The target was YacC, an uncharacterized protein from Escherichia coli O6:H1, modelled with this sequence: YALSESEAEDMADLTAVFVFLKNDCGYQNLPNGQIRRALVFFAQQNQWDLSNYDTFDMKALGEDSYRDLSGIGIPVAKKCKALARDSLSLLAYVK

The starting binder was an antibody Fv with these heavy-chain and light-chain variable domains: VH: QVQLVQSGAEVKKPGASVKVSCKASGYTFTDHSMHWVRQAPGQGLEWMGYILDLADYTSYHQNFKDRVTMTRDTSISTAYMELSRLRSDDTAVYYCARPGDEPGARVLLGIWGQGTTVTVSS VL: DIVMSQSPSSLSASVGDRVTITCKSSQSIYYSRDKKNKLAWYQQKPGKSPKLLIYWASSRASGVPDRFSGSGSGTDFTLTISSLQPEDFATYYCQQYYDPRTFGQGTKLEIK

Predicted starting complex, target first:
């Protein structure tokens, strides 16, 4: 299945989560290569085909997602804890 | 300045394979996908597939899926397209192409190599 | 695949002429989320690689002269060159990038 609009947004949201963890949560040493492999793994677990991935402006979508995430009105420490809990385990599957 | 420089012309026999290289310069190679497009003599453009900047994920057009392999060597900023089991109708110019940098055009092929002529003849 | 059909296949024109080239897709290529038609136009001169002219059906790429314009929506698209220059004699391709990517067969614009 090629990506739908909402599936492309889910990919951008996950990218933004890792960027937020690196920029705002003290995980600045997360390897970008591992993050990219985790994104591919996430797509594979959802049975998404990335044949149309670069037909979406993923940089723009990711910037929008990061802006939305940053704007949520809860303390950064709580965002960091929740996002790390929910997202960093994905990195373990792809080394 | 962004450039894509391709390997030279190839003459091949039916049944052989060809591997075309595309050396990139002027940008961070791992930040962009690389596409391959071919053009048979007197014909239009045919998109063959790409290797994505997302962990070297590849996707190939159905017409080439069983015969094409796209790879890259990030240590020398070079992408490769290999087409196997060549037929005479594979005679074409083969281009590598990269998405452009403008907002809105980042999903379109804005930067092209000079092309590599592959001739398949008996 | 989404089929892209160009018309005409070729045409002859003189410097200073206004020309139009049409492109029709087999299904709508309008993307509802960003409200853009996923249609591009490329120019290719003999022995050269293609050059992007137009994206989003009507937006000119950087460095493309004002005489090139694109229009259309949904399935029907047009490239117009308002006053032909000697350097505009080339083959023109439309391309959809809605799902995943296909080119039209090309329109060859020749000197009369």
């Amino acid at each position: 299945y090629a990506l739908s609009e909402s599936e492309a947004e889910d990919m951008a949201d996950l990218t933004a989560v890792f960027v937020f963890l690196k920029n705002d949560c003290g995980y600045q040493n997360l390897p970008n290569g591992q993050i990219r492999r985790a994104l591919v793994f996430f797509a594979q677990q959802n049975q998404w085909d990335l044949s149309n991935y670069d037909t979406f402006d993923m940089k723009a979508l990711g910037e929008d997602s990061y802006r939305d995430l940053s704007g949520i009105g809860i303390p950064v420490a709580k965002k960091c804890k929740a996002l790390a809990r929910d997202s960093l385990s994905l990195l373990a599957y792809v080394k | 300045q962004v450039q894509l420089v391709q390997s030279g012309a190839e003459v091949k026999k039916p049944g052989a394979s060809v591997k075309v290289s595309c050396k990139a310069s002027g940008y961070t190679f791992t930040d962009h996908s690389m596409h391959w497009v071919r053009q048979a003599p007197g014909q239009g453009l045919e998109w063959m597939g790409y290797i994505l900047d997302l962990a070297d994920y590849t996707s190939y057009h159905q017409n080439f899926k069983d015969r094409v392999t796209m790879t890259r060597d990030t240590s020398i900023s070079t992408a490769y397209m290999e087409l196997s089991r060549l037929r005479s109708d594979d005679t074409a110019v083969y281009y590598c192409a990269r998405p452009g940098d403008e907002p809105g055009a980042r999903v379109l092929l804005g930067i092209w190599g000079q092309g590599t002529t592959v001739t398949v003849s008996s | 695949d989404i089929v892209m059909s160009q018309s005409p296949s070729s045409l002859s024109a003189s410097v200073g002429d206004r020309v139009t080239i049409t492109c029709k897709s087999s299904q709508s290529i309008y993307y509802s989320r960003d409200k853009k038609n996923k249609l591009a136009w490329y120019q290719q001169k003999p022995g050269k690689s293609p050059k992007l002219l137009i994206y989003w059906a009507s937006s000119r790429a950087s460095g493309v002269p004002d005489r090139f314009s694109g229009s259309g929506s949904g399935t029907d698209f047009t490239l117009t060159i308002s006053s032909l220059q000697p350097e505009d004699f080339a083959t023109y391709y439309c391309q959809q990038y809605y799902d995943p990517r296909t080119f039209g067969q090309g329109t060859k614009l020749e000197i009369k």

The site on YacC combined helices and loops. A stretch from Asp49 to Asp57 mixed acidic, small polar and hydrophobic side chains. The target's helices also supplied Arg36 and Arg37 beside Leu39 and Val40, along with Glu5, Glu9, Lys59, Ala60, Leu61 and Asp64. Residues are numbered sequentially along each chain, not by an antibody convention. Every structure and every verdict on binding here came from computation, and none from experiment.

The first candidate, heavy-chain Y50I/L54V, was expected to be a weaker binder than the starting design. Both mutations put smaller, branched side chains into CDR-H2. Neither antibody could be placed reliably on the target, so the loss could not be traced to particular contacts.

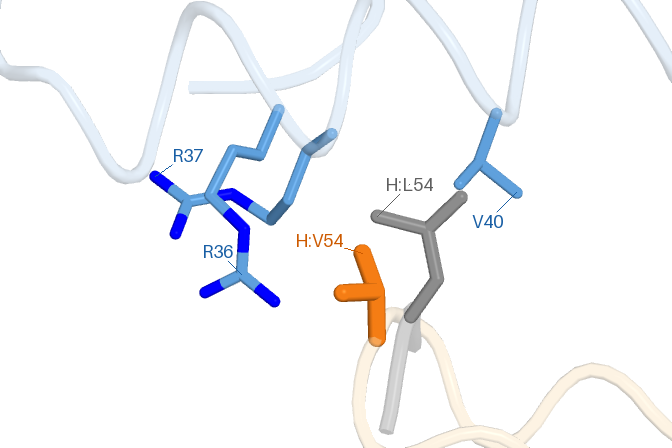
Heavy-chain L54V is shown near target Arg36, Arg37 and Val40, with the old binder laid onto the new pose, the old side chain gray, the new one orange and target residues blue. Throughout, dashed lines are the polar contacts of just the one model drawn; a bond that most other predictions lack is treated as absent in the text.

With heavy-chain V107K, computed binding went down relative to the start. A compact hydrophobic residue in CDR-H3 became long and positively charged, but the binding geometry was too uncertain to show what the lysine met.

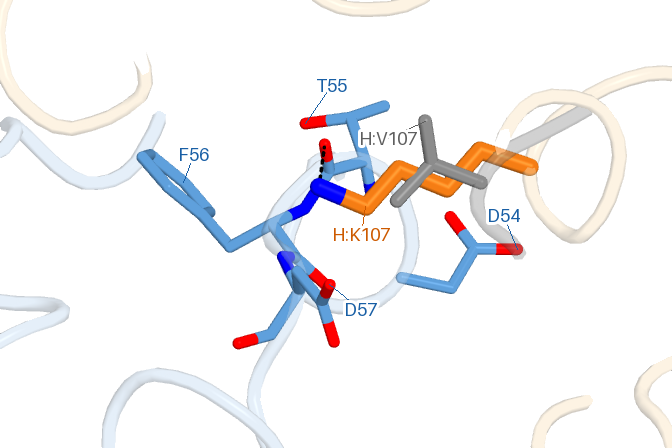
Heavy-chain V107K is shown with target Asp54, Thr55, Phe56 and Asp57.

Heavy-chain A55W made the starting design less likely to bind, by the model. Tryptophan offered far more surface than alanine at this CDR-H2 position, but also needed far more room. Without a dependable pose, the cause stayed unknown.

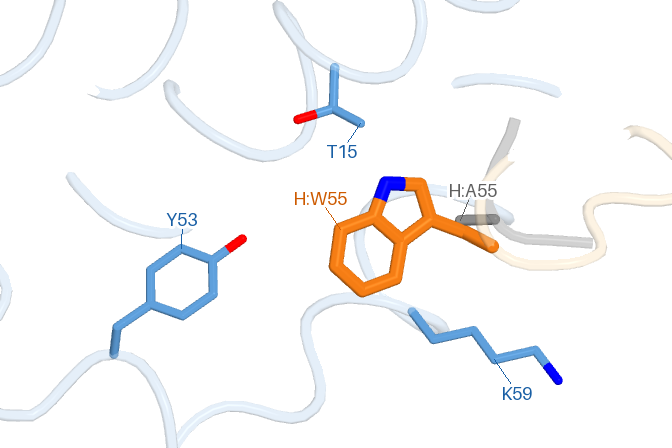
Heavy-chain A55W is shown with target Thr15, Tyr53 and Lys59, with the old binder laid onto the new pose.

Light-chain R33Y, in CDR-L1, weakened the modelled interaction. It exchanged a positive charge for an aromatic ring, and again the model gave no trustworthy contacts to interpret. The starting sequence remained the best design so far.

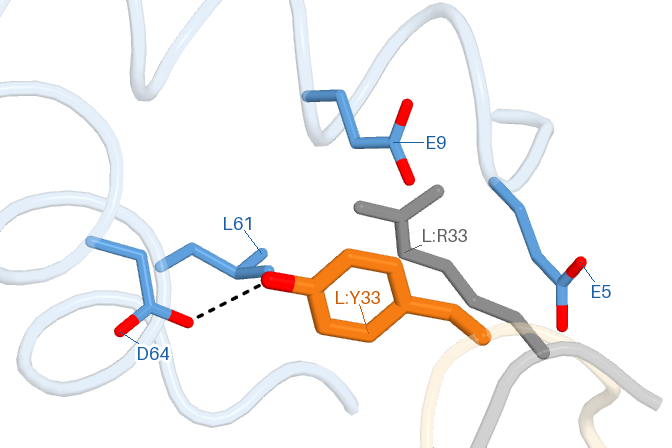
Light-chain R33Y is shown with target Glu5, Glu9, Leu61 and Asp64.

With light-chain R101Y, in CDR-L3, the modelled interface improved. The antibody now took up a well-defined position, with the new tyrosine resting against target Thr55. A fairly rigid ring plausibly gave this part of the target a better surface to settle on than a flexible, charged arginine had. The mutation was carried forward.

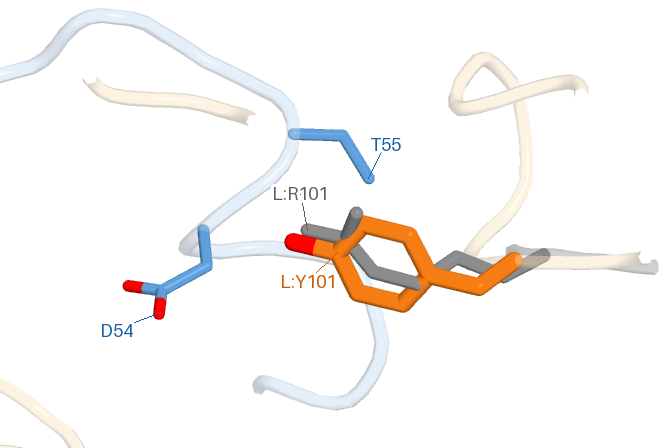
Light-chain R101Y is shown with target Asp54 and Thr55.

The next candidate added heavy-chain V107I, and computed binding fell. Isoleucine lay against target Asp54, Thr55, Phe56 and Asp57, just as valine had. Contacts appeared elsewhere, including a hydrogen bond from heavy-chain Ser59 to target Asp49, but heavy-chain Arg106 stopped packing against target Asp57. The extra bulk may have displaced that neighbour. Valine stayed.

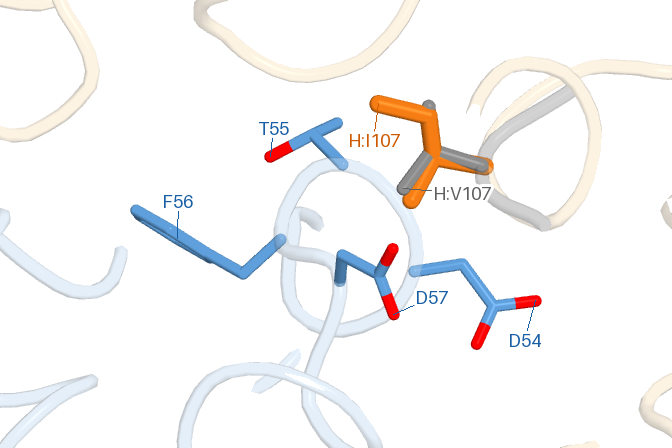
Heavy-chain V107I is shown with target Asp54, Thr55, Phe56 and Asp57.

Heavy-chain P99L strengthened the modelled interaction and was kept. Proline, near the base of CDR-H3, had only grazed target Asp54, whereas leucine packed against it. Even a charged residue has carbon atoms to pack on, and the longer side chain probably filled space beside this one. Releasing proline's constraint on the backbone may also have helped.

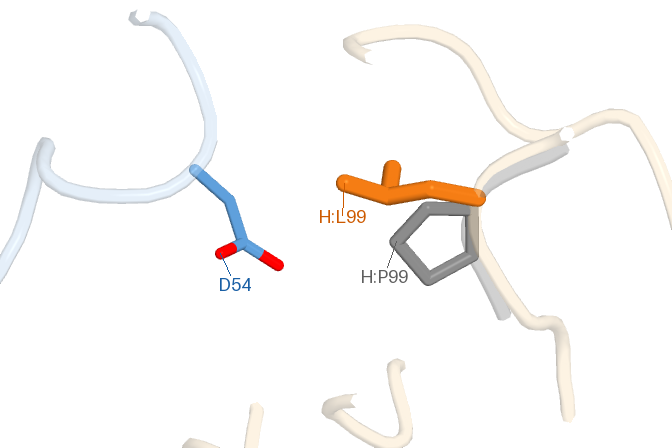
Heavy-chain P99L is shown with target Asp54.

The candidate carrying heavy-chain R106Q was expected to bind more weakly than the best design so far. This CDR-H3 arginine had formed a salt bridge with target Asp57 and lain against both that residue and target Lys59. Glutamine removed the positive charge near the lysine but hardly reached the aspartate. Losing the bond to Asp57 apparently cost more than relieving the repulsion gained, even with new CDR-L1 hydrogen bonds to target Glu5.

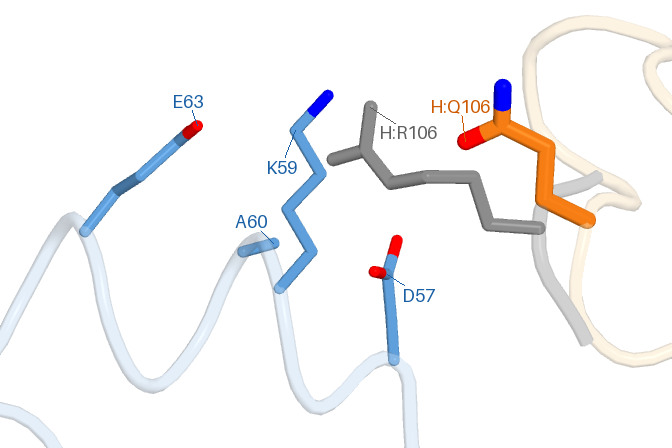
Heavy-chain R106Q is shown with target Asp57, Lys59, Ala60 and Glu63.

With heavy-chain H35Y, the modelled interface deteriorated sharply. Both histidine and tyrosine at this CDR-H1 position hydrogen-bonded to target Asp54 and packed against it, so their own contacts did not explain the drop. However, heavy-chain Tyr50 lost its packing on that aspartate, and light-chain Asp34 came close to the similarly charged target Glu5. The larger ring may have shifted a closely fitted arrangement, at a cost that a new salt bridge between heavy-chain Asp53 and target Arg36 could not repay.

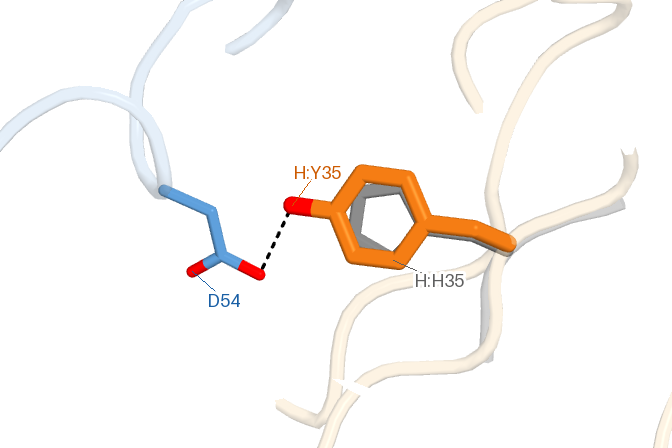
Heavy-chain H35Y is shown with target Asp54.

Computed binding rose slightly with heavy-chain V107T, which joined the best design so far. Threonine kept valine's packing against target Thr55, Phe56 and Asp57 but gave up that against Asp54. It has nearly the shape of valine, with a hydroxyl in place of a methyl group. Alongside the lysine and isoleucine results, this suggested that the position favored a compact side chain, with a little polarity welcome near the target's acids.

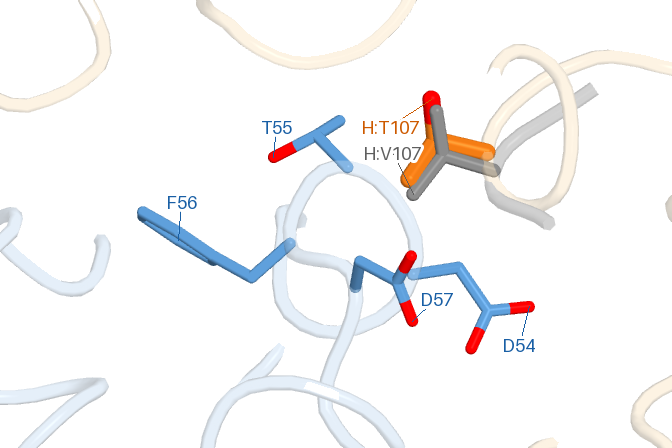
Heavy-chain V107T is shown with target Asp54, Thr55, Phe56 and Asp57.

Light-chain Y101I left the antibody less likely to bind, by the model. Tyrosine had leaned on target Thr55, while isoleucine made no lasting contact with the target. CDR-L1 gained polar contacts to target Glu5, but light-chain Tyr31 and Arg33 lost their packing against target Phe56 and Glu9, respectively. Hydrophobic character alone seemed an inadequate substitute for the ring's reach.

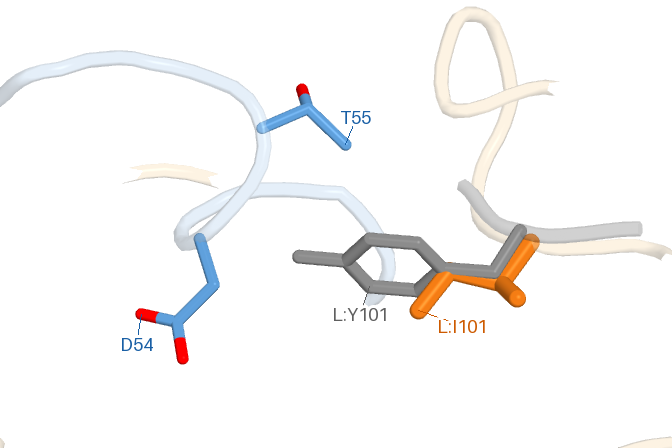
Light-chain Y101I is shown with target Asp54 and Thr55.

Combining heavy-chain T30L with light-chain D34F left computed binding about the same. In CDR-H1, leucine only brushed target Arg36, as threonine had. In CDR-L1, neither aspartate nor phenylalanine engaged the target consistently. Elsewhere, heavy-chain Tyr50 gained a hydrogen bond to the backbone of target Ser51, while some packing against target Arg36 and Glu9 was lost. The added hydrophobic surface apparently found little to cover, and neither mutation was kept.

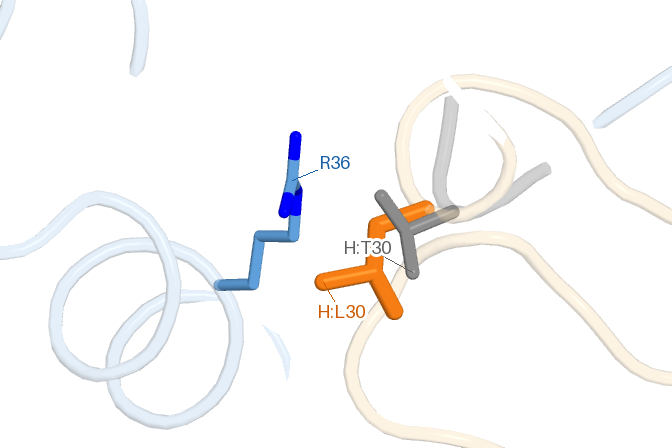
Heavy-chain T30L is shown with target Arg36.

Light-chain Y101T made the modelled interaction much weaker. Like isoleucine, threonine lost tyrosine's contact with target Thr55 and found no steady replacement. The same CDR-L1 packing disappeared, and this time so did the salt bridge between light-chain Arg33 and target Glu9. Both results suggested that the tyrosine helped to seat the light chain beyond its own immediate contact.

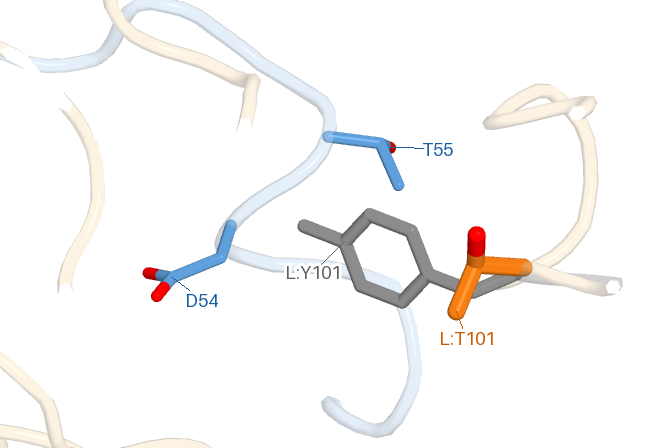
Light-chain Y101T is shown with target Asp54 and Thr55.

Heavy-chain G110D was expected to give a slightly weaker binder. Neither residue at this CDR-H3 position held a contact with the target, so the interface offered no direct explanation. Glycine permits backbone shapes that other residues resist, and replacing it may have affected the loop.

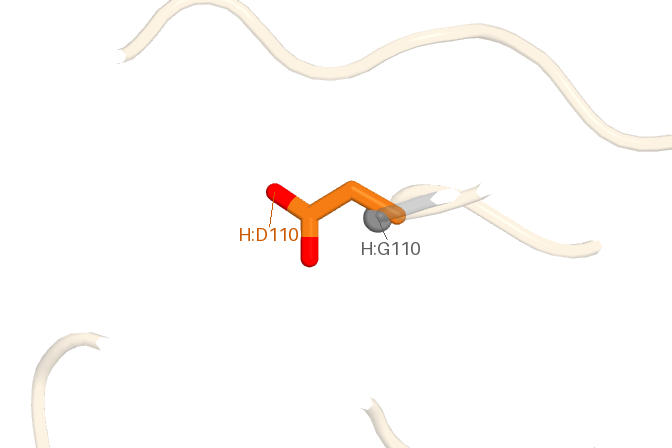
Heavy-chain G110D is shown with no target residue close enough to draw.

With heavy-chain A55G, the modelled interaction held roughly steady. Alanine had packed against target Arg36 and Arg37, whereas glycine only skimmed those residues and Val40. Other packing loosened too, while polar contacts formed with target Arg36 and Glu5. The gains and losses may have cancelled, and alanine was retained.

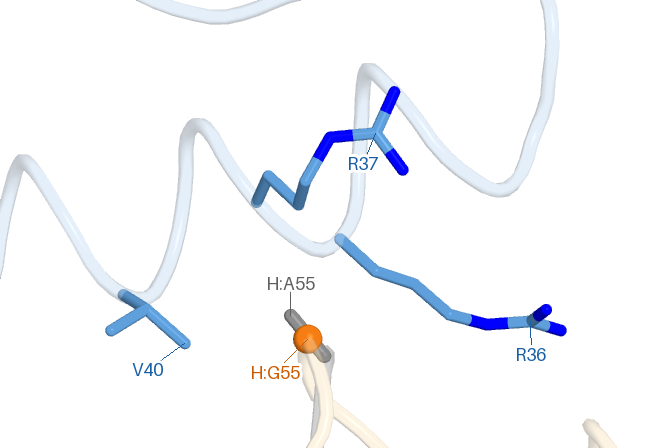
Heavy-chain A55G is shown with target Arg36, Arg37 and Val40.

The heavy-chain R106N candidate was about as likely to bind, by the model, as the best design so far. Asparagine replaced the salt bridge to target Asp57 with a hydrogen bond, giving up arginine's packing but also its like-charge encounter with target Lys59. Since glutamine had made no such bond and had fared worse, a direct polar link to Asp57 seemed more important than the charge itself. Arginine stayed in place.

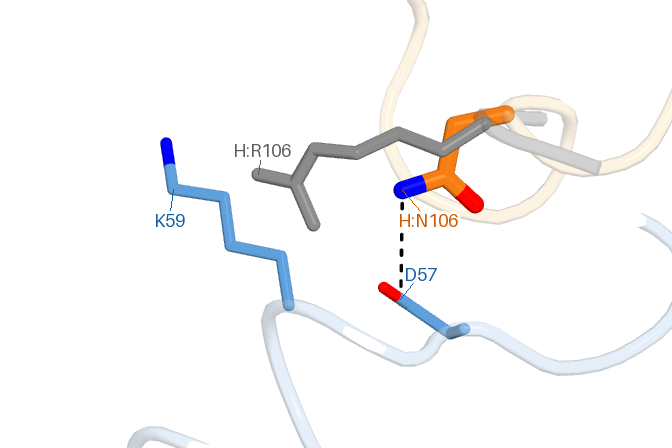
Heavy-chain R106N is shown with target Asp57 and Lys59.

Light-chain D34Y/Y98H raised computed binding, and both mutations were carried forward. In CDR-L1, tyrosine made glancing contact with target Ala60, where aspartate had had no steady partner. In CDR-L3, histidine lightly touched target Asn52 and Thr55, as the old tyrosine had. Light-chain Arg33 also lost its packing against target Glu9. These changes did not readily explain the gain. Removing a negative charge from a loop facing target acids might have helped, but the earlier pair containing D34F had done that without a net benefit. Neither mutation was tested alone, so neither could take the credit.

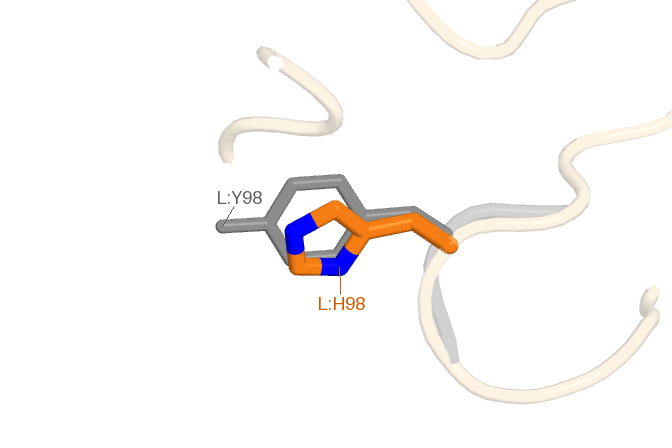
Light-chain Y98H is shown with no target residue close enough to draw.

With light-chain P100L, the modelled interface deteriorated. This CDR-L3 proline had rested on target Asn52, and leucine reached target Ser51 as well. Heavy-chain Tyr50 and Tyr57 also gained packing against Ser51, but heavy-chain His35 lost its packing against target Asp54. Target Leu50 lost both a backbone hydrogen bond from heavy-chain Tyr50 and its contact with heavy-chain Leu52. The larger side chain may have gained local contact by disturbing a better fit along the heavy chain, and it was not kept.

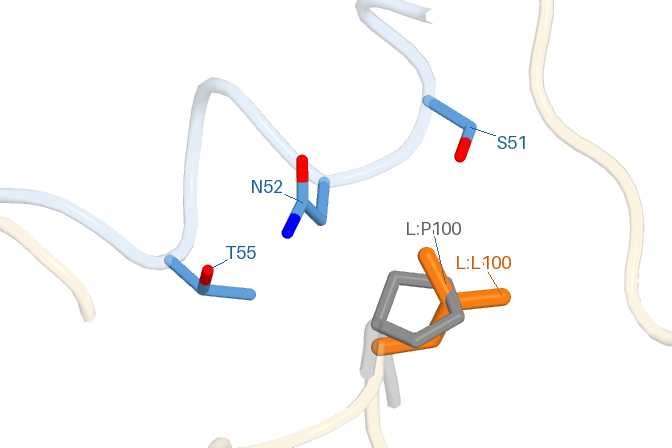
Light-chain P100L is shown with target Ser51, Asn52 and Thr55.

The best design overall combined heavy-chain P99L/V107T with light-chain D34Y/Y98H/R101Y. It was expected to be a far stronger binder than the start, and its interface was predicted with confidence.

Its sequences were: VH: QVQLVQSGAEVKKPGASVKVSCKASGYTFTDHSMHWVRQAPGQGLEWMGYILDLADYTSYHQNFKDRVTMTRDTSISTAYMELSRLRSDDTAVYYCARLGDEPGARTLLGIWGQGTTVTVSS VL: DIVMSQSPSSLSASVGDRVTITCKSSQSIYYSRYKKNKLAWYQQKPGKSPKLLIYWASSRASGVPDRFSGSGSGTDFTLTISSLQPEDFATYYCQQYHDPYTFGQGTKLEIK

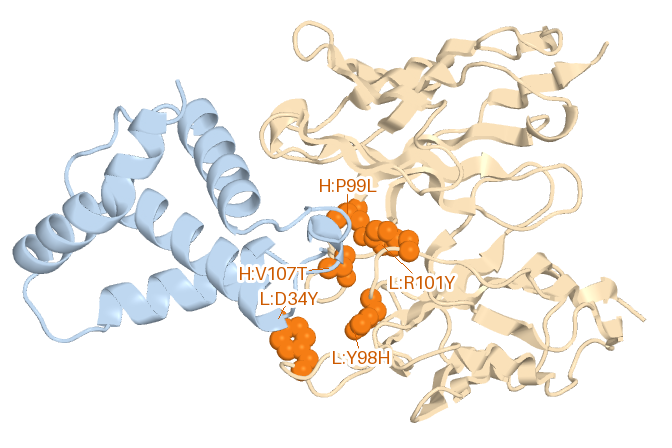
The whole final complex is shown with the target pale blue, the binder pale orange and the side chains that differ from the start as orange spheres.

The predictions favored a binder fitted closely around target Asp54 and Thr55. Heavy-chain Ser33 and His35 hydrogen-bonded to the aspartate, heavy-chain Leu99 packed against it, and heavy-chain Tyr50 both packed there and bonded to the nearby target backbone. Light-chain position 101 did best with tyrosine, which lay against Thr55 and, in the final model, hydrogen-bonded to the backbone of Asp54. Further along, the model preferred a compact residue at heavy-chain 107, with threonine slightly ahead of valine, and a side chain at heavy-chain 106 that bonded to target Asp57, either arginine or asparagine.

Around that centre, the favored design matched the target's chemistry patch by patch, although these contacts were less directly tested. Heavy-chain Leu52 and Leu54 covered the hydrophobic surface of target Leu39, Val40, Leu50 and Tyr53, while heavy-chain Asp31 paired with target Arg36. Light-chain Tyr31 and Ser32 engaged target Glu5, and light-chain Arg33 formed salt bridges with target Glu9 and Asp64.

The predictions argued against larger side chains at heavy-chain 35, 55 and 107 or light-chain 100, against shrinking heavy-chain 50 and 54 together, and against giving up light-chain Tyr101 or Arg33. They also favored preserving the fit from target Asp54 to Asp57 over adding outlying contacts, since several candidates gained such contacts and still lost computed binding.